The binder covers a face of the bleomycin resistance protein from Sulfitobacter that is made up of several β-strands, the loops around them and a short helical turn. It meets this face mainly with its own strands and loops. All structures and changes in binding described here are computed, and none has been measured.

Target sequence: MTANLPSRDFQRTCDFYALLGFNVIYRDTSWLILARGTLELEFFHHPDLKPEDSWFSACIRVDDLDGLRAKWAALNLPDDPMGRPRSLTMIDDGGPIRFFALIDRDGSLLRCMGNEGT

Starting binder sequence: SRERELLMEISRKLRKKLRGTPFRLVYVYRDKDGKLIAVLVKKRTGDIAYFEIRLDENGEPELYLLRVVKN

This is the structural model for those sequences.
């Protein structure tokens, strides 16, 4: 599933998501598309965004949720005044969906979940 | 399904209600006792907060804190 998220600065977005294993597959002045295997994220330029007021979100669905969490939790992700789940805590406490959450530098929420019906 | 459609509608309303607050919606579900539950993340800390959702007389969601999982 392709998400459409804001970016104040495409290079900063590329740098952050490169830490997560994403590579640029398309970029111009208005649009940026990053991919990591089957995961694709699309970004539009939003230079006036205030990250603390952002409500943008994307659902990241993968077959190996535990493996994704482990890879991303092992990173030394930079601290951020916006706050970011640094531990990437897996939430598996009786609700129907196991997930972990990550917030990027532009305030976008990544909701990371396993594939439905697997 | 009608349940999935209800949960999606509640989610849309909650996302609007949460604009400008410290919280972001992760998802909504109905628990085994039939209660509607909103799972939120606090932006600055990553804490996960669980709220019961109750619909008011106009069908608008109201949130009542149940618990917090510290990040």
């Amino acid at each position: 599933m392709t998400a459409n998220l804001p970016s104040r600065d495409f290079q900063r977005t590329c740098d952050f998501y490169a830490l997560l294993g994403f590579n640029v597959i398309y970029r111009d002045t208005s649009w940026l598309i990053l991919a990591r295997g089957t995961l694709e994220l699309e970004f539009f330029h939003h230079p006036d965004l205030k990250p603390e007021d952002s409500w943008f979100s994307a659902c990241i669905r993968v077959d190996d949720l535990d493996g994704l969490r482990a890879k991303w939790a092992a990173l030394n992700l930079p601290d951020d005044p916006m706050g970011r789940p640094r531990s990437l805590t897996m939430i598996d406490d009786g609700g129907p969906i196991r997930f972990f959450a990550l917030i990027d530098r532009d305030g976008s929420l990544l909701r990371c979940m396993g594939n439905e019906g697997t | 399904s009608r349940e999935r459609e209800l949960l999606m509608e509640i989610s849309r309303k909650l996302r609007k209600k949460l604009r400008g607050t410290p919280f972001r919606l992760v998802y909504v579900y109905r628990d085994k006792d039939g209660k509607l539950i909103a799972v939120l993340v606090k932006k600055r800390t990553g804490d996960i907060a669980y709220f019961e959702i109750r619909l008011d007389e106009n069908g608008e969601p109201e949130l009542y804190l149940l618990r917090v999982v510290k990040n």

Each round mutates the best binder so far, called the reference, and is judged against it. The starting binder is the first reference.

Were the binder to take on R4K+Y27R+I48V, the predicted result would be a loss of binding. The variant has no reliable pose on the target. In the reference, Y27 on the first strand lies against target P96, I97, F99 and M113 and hydrogen-bonds to the I97 backbone. Binder I48 on the third strand touches target I91 and F99, while helical R4 has no lasting contact. Adding charge and removing bulk at this nonpolar patch may be costly, but the effects cannot be separated.

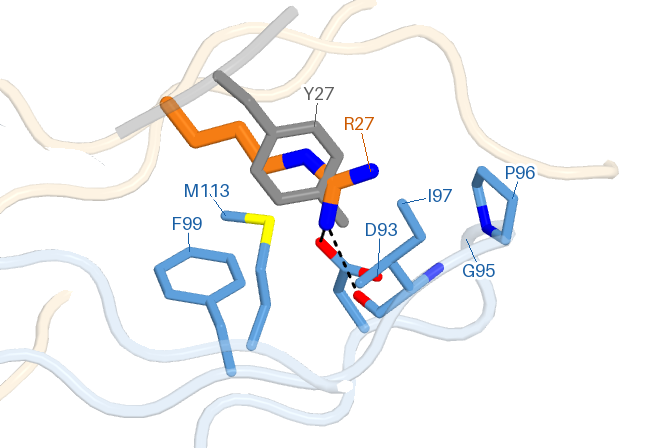
Y27R beside target P96, I97, F99 and M113, with the old side chain in gray, the new one in orange and target residues in blue. Here and below, any dashes link polar atoms that lie close in one sampled model; some don't hold up in repeat predictions, and the text doesn't count them.

For R24M, the model expects binding to rise sharply. On the first strand, R24 hydrogen-bonds to the backbone of target S54, W55, F56 and G107 and rests against W55 and L109. Methionine gives up those bonds, keeps both nonpolar contacts and adds F56. The site probably gains more from a flexible, uncharged chain than from a partly buried charge. The variant becomes the reference.

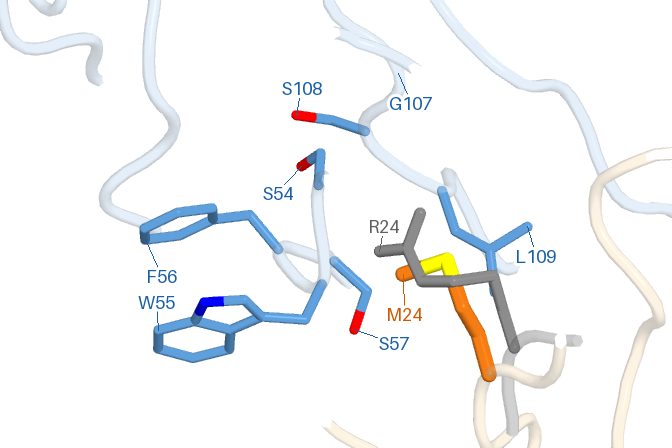
R24M near target W55, F56, G107 and L109.

Here R44A keeps predicted binding about steady. The loop arginine only grazes target E52, M82 and R84, and the alanine hydrogen-bonds to R84 through its backbone. The long side chain seems dispensable, but with no clear gain the mutation is not kept.

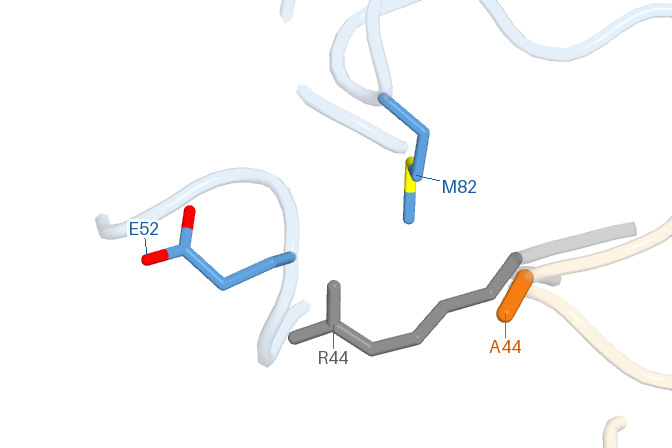
R44A near target E52 and M82.

Next to the reference, the L25I variant is predicted to bind the target worse. Either side chain at this first-strand position only skims target L109 and R111. Elsewhere, binder R15 gains contact with target W55, and the backbone of binder R44 bonds to target R84. These contacts do not explain the decline, and L25 stays.

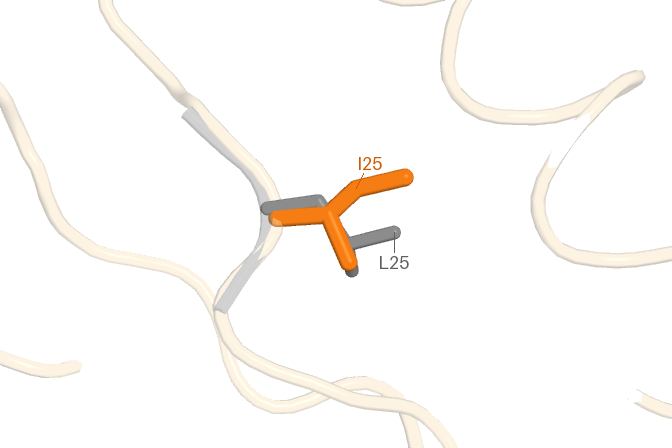
L25I, with no target residue close enough to be drawn.

Taken together, R19M+Y27I+I48T appear in the model to disfavor binding strongly. No dependable pose remains. The set replaces the loop arginine that leans on target W55, removes the ring that covers target P96 to F99, and puts a smaller, polar residue beside target I91 and F99. Any of these could contribute, and none is kept.

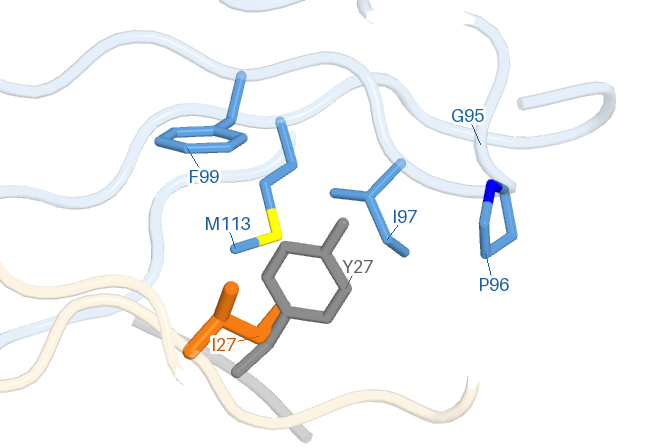
Y27I near target P96, I97, F99 and M113.

With T45I, the computed result is a loss of binding. In the reference, the backbone of this loop threonine hydrogen-bonds to target R84, whereas isoleucine holds no steady contact. Since the bond belongs to the main chain, the substitution may act by shifting the loop. New contacts from binder K43 to target G107 and from binder N71 to target S87 do not compensate.

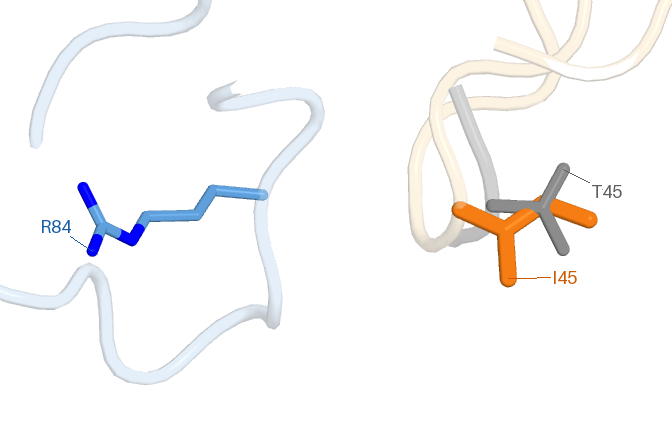
T45I near target R84.

For M24K, the model expects binding to fall steeply. Methionine sits against target W55, F56 and L109, while the lysine variant cannot be placed with confidence. Lysine has similar length and flexibility, so its charge is the likely problem. The original arginine was also charged, but its several backbone hydrogen bonds may have partly offset that cost.

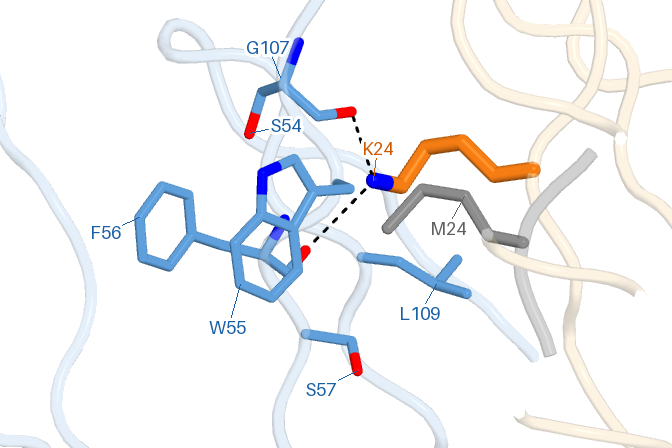
M24K near target W55, F56 and L109.

Here Y27W lowers predicted binding. Tryptophan still covers target P96, I97 and F99, but it loses the M113 contact and the hydrogen bond to the I97 backbone. An aromatic ring alone seems insufficient, and the shape and hydroxyl of tyrosine probably both matter. Y27 is retained.

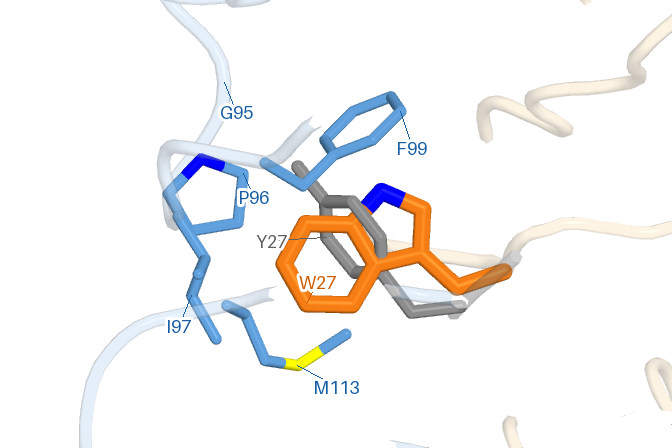
Y27W near target P96, I97, F99 and M113.

Compared with the reference, the T45R variant is expected to bind less well. The backbone bond to target R84 disappears, and arginine merely brushes target P85. A nonpolar and a charged replacement have now both lost this bond, which suggests that threonine helps position the loop.

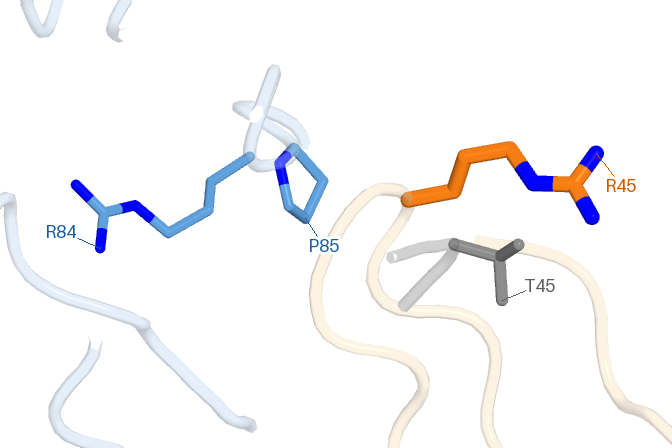
T45R near target R84 and P85.

Taken on its own, Y29M appears to disfavor predicted binding strongly. In the reference, this first-strand tyrosine lies on target G95 and P96 and hydrogen-bonds to the backbone of G94. With methionine, the model finds no convincing pose. A glycine-rich loop exposes its backbone, which plausibly suits a flat ring with a hydroxyl better than a flexible chain.

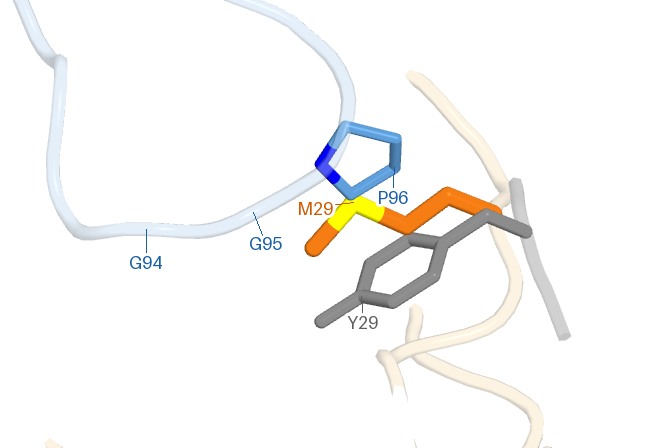
Y29M near target G94, G95 and P96.

Were the binder to take on R19F+L25R+T45D, the modelled result would be a large loss of binding. The pose becomes uncertain. In the reference, R19 touches target W55, L25 lies at the margin of target L109 and R111, and T45 bonds to target R84. An arginine near R111 could be repelled, but no single mutation can be blamed.

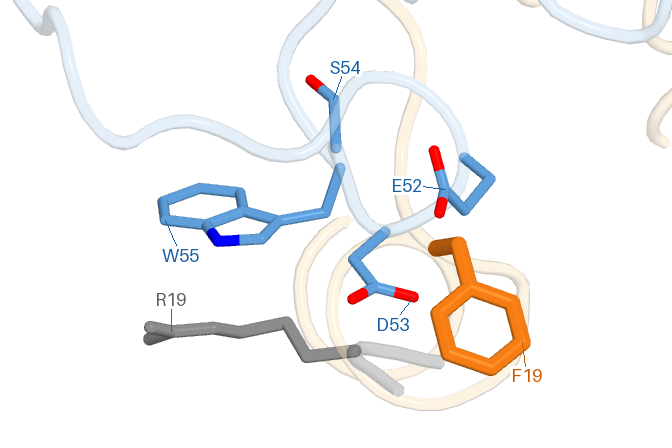
R19F near target E52, D53, S54 and W55, with the variant laid onto the earlier design's pose.

For R19P+V39T+R67K, the model expects binding to fall. Proline keeps the contact with target W55, and T39 on the second strand keeps target F99 while adding a hydrogen bond to D93. On the fourth strand, K67 loses the bond that arginine makes to the D93 backbone. Binder F23 gains a backbone bond to W55, but M24 loses target F56. The losses may outweigh the new bonds, though the cause is not isolated.

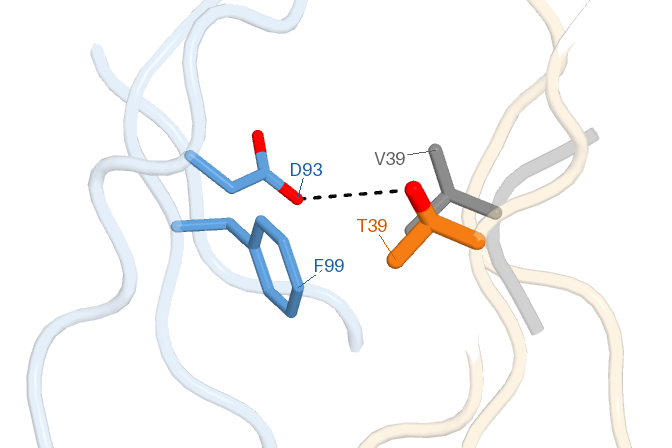
V39T near target D93 and F99.

Here M24F lowers predicted binding. Phenylalanine keeps target W55 and L109 but touches S54 in place of F56. Being nonpolar is evidently not enough, and a rigid ring probably cannot follow the contour that methionine fits. M24 stays.

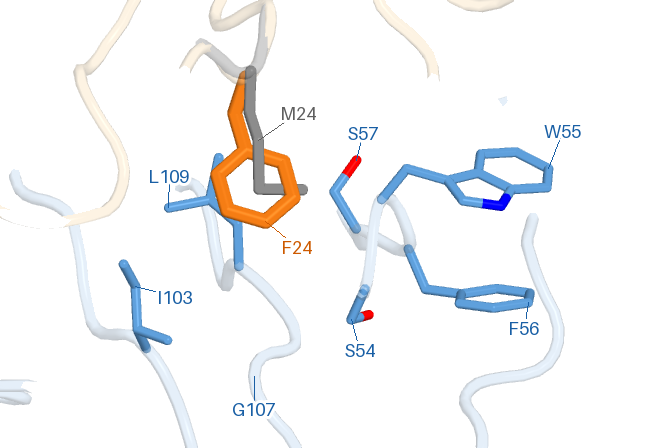
M24F near target S54, W55, F56 and L109.

Next to the reference, the G46M variant is predicted to bind the target better. Glycine on the third strand hardly reaches target R84, whereas methionine extends onto target A101 and I103. Binder Y50 also gains contact with target G94. The new side chain likely covers nonpolar surface that glycine leaves open, and this variant becomes the reference.

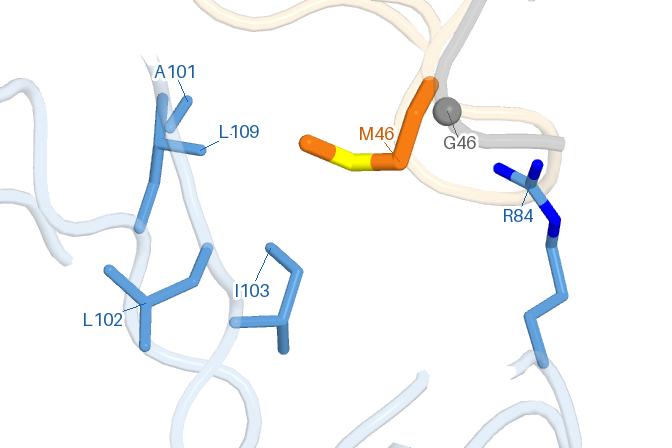
G46M near target R84, A101, I103 and L109.

As a set, K43A+Y50K+R67Y appear in the model to disfavor binding heavily. Loop residue K43 hydrogen-bonds to the backbone of target P51, S54 and G107 and lies against M82, I103 and G107, while alanine only skims R84 and I103. On the third strand, K50 keeps the tyrosine's bond to the target D93 backbone but loses G94. Position 67 stays marginal.

Binder Y27 and V39 gain contacts with D93, but binder Y27, Y29 and N71 lose their bonds to target I97, G94 and T89, respectively. Removing the K43 network is a plausible cause, although it is not tested alone.

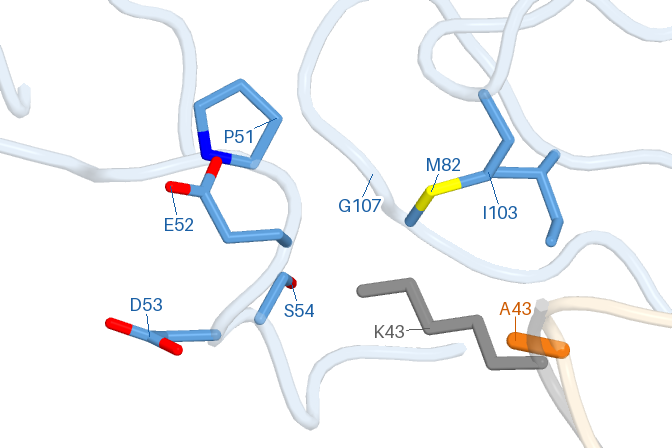
K43A near target P51, S54, M82, I103 and G107.

With V26Y, the predicted result is a large loss of binding. Valine on the first strand touches target F99 and R111 and makes a backbone bond to R111. Tyrosine keeps these, reaches target F100, A101 and M113, and bonds to the backbone of F100 and C112. However, binder Y27 loses target M113, Y29 loses its bond to target G94, and Y50 moves from G94 to D93. The larger ring may wedge its neighbors out of place, so V26 is retained.

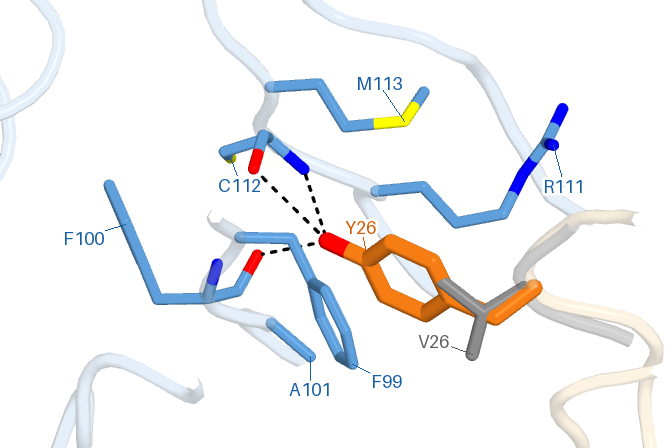
V26Y near target F99, F100, A101, R111 and M113.

For M46S, the model expects binding to fall. Serine gives up the packing on target A101 and I103 and only grazes R84 and I103. Binder K43 loses I103 and its bond to target G107, and binder Y50 loses target G94. A new salt bridge from binder R67 to target D93 and a bond from N71 to target S87 do not make up the difference. As with glycine, the side chain seems too short for this patch.

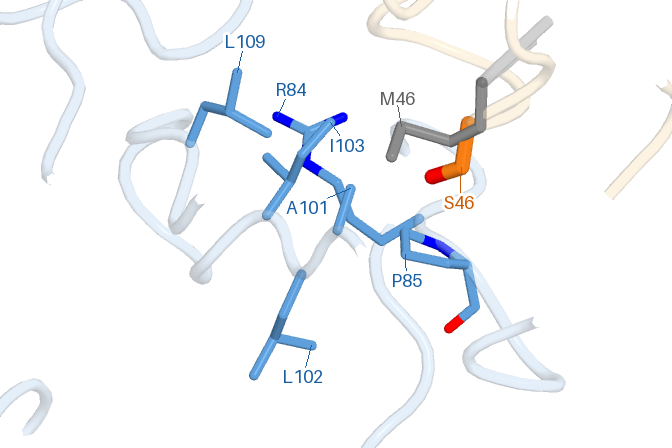
M46S near target R84, A101 and I103.

Here N71S leaves predicted binding about the same. The binder's C-terminal asparagine hydrogen-bonds to target T89, which serine scarcely reaches. This peripheral bond appears to contribute little, and the reference is unchanged.

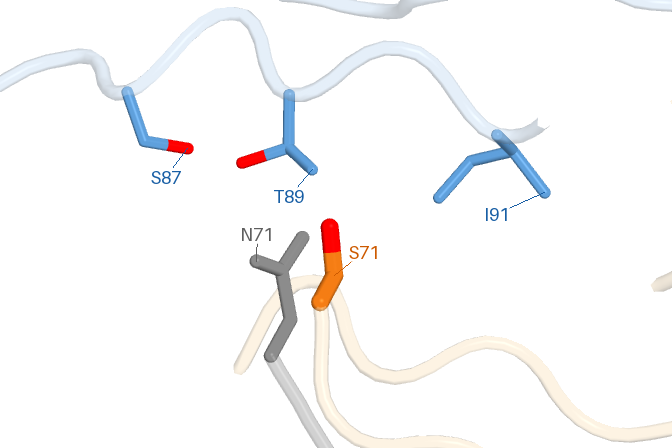
N71S near target S87, T89 and I91.

Against the reference, the L6F+P22G+V69N variant is predicted to bind better. Helix position 6 and loop position 22 have no lasting target contact before or after. On the fourth strand, V69 also has none, but asparagine hydrogen-bonds to target D93. That bond is a possible source of the gain, although the other mutations could act through the binder's fold. All three are carried forward.

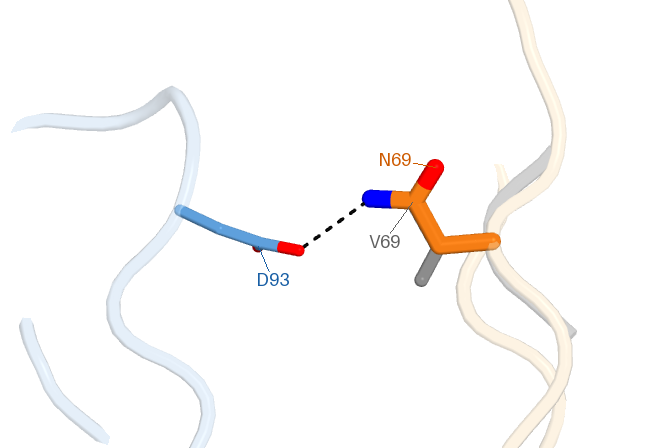
V69N near target D93.

This variant, L6F+P22G+R24M+G46M+V69N relative to the start, is the best design overall. Its interface is modelled with confidence, and its predicted binding is far better than that of the starting binder.

Final binder sequence: SREREFLMEISRKLRKKLRGTGFMLVYVYRDKDGKLIAVLVKKRTMDIAYFEIRLDENGEPELYLLRVNKN

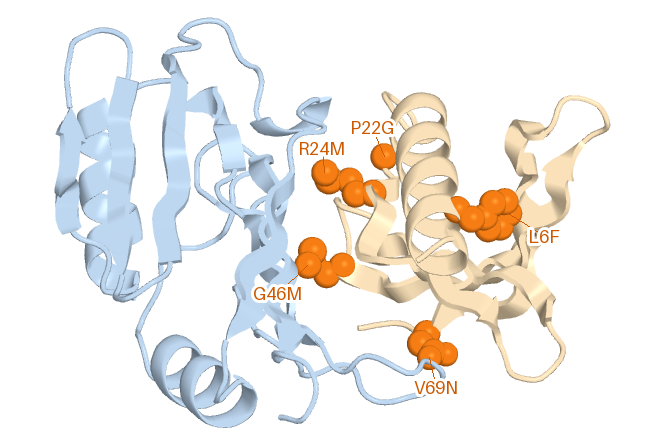
The final complex, with the target in pale blue, the binder in pale orange and the side chains that differ from the start as orange spheres.

The predictions favor a binder that fits nonpolar side chains closely to this target's hydrophobic patches. Methionine is preferred at position 24, against target W55, F56 and L109, and at position 46, against target A101 and I103. A compact valine suits position 26, beside target F99 and R111. Tyrosines at 27 and 29 combine packing around target P96 with hydrogen bonds to its neighbors' backbone, and threonine at 45 supports a backbone bond to target R84.

Evidence is weaker for binder K43 near target G107, for V39 and I48 on target F99, and for N69 at target D93, because these positions change only in combinations. Positions 44 and 71 tolerate the smaller residues tried.

The predictions argue against charge or a rigid ring at 24, a bulky ring at 26, tryptophan at 27, methionine at 29, isoleucine at 25, isoleucine or arginine at 45, and very small residues at 46. Extra contacts alone do not ensure better predicted binding, particularly when neighboring residues lose theirs.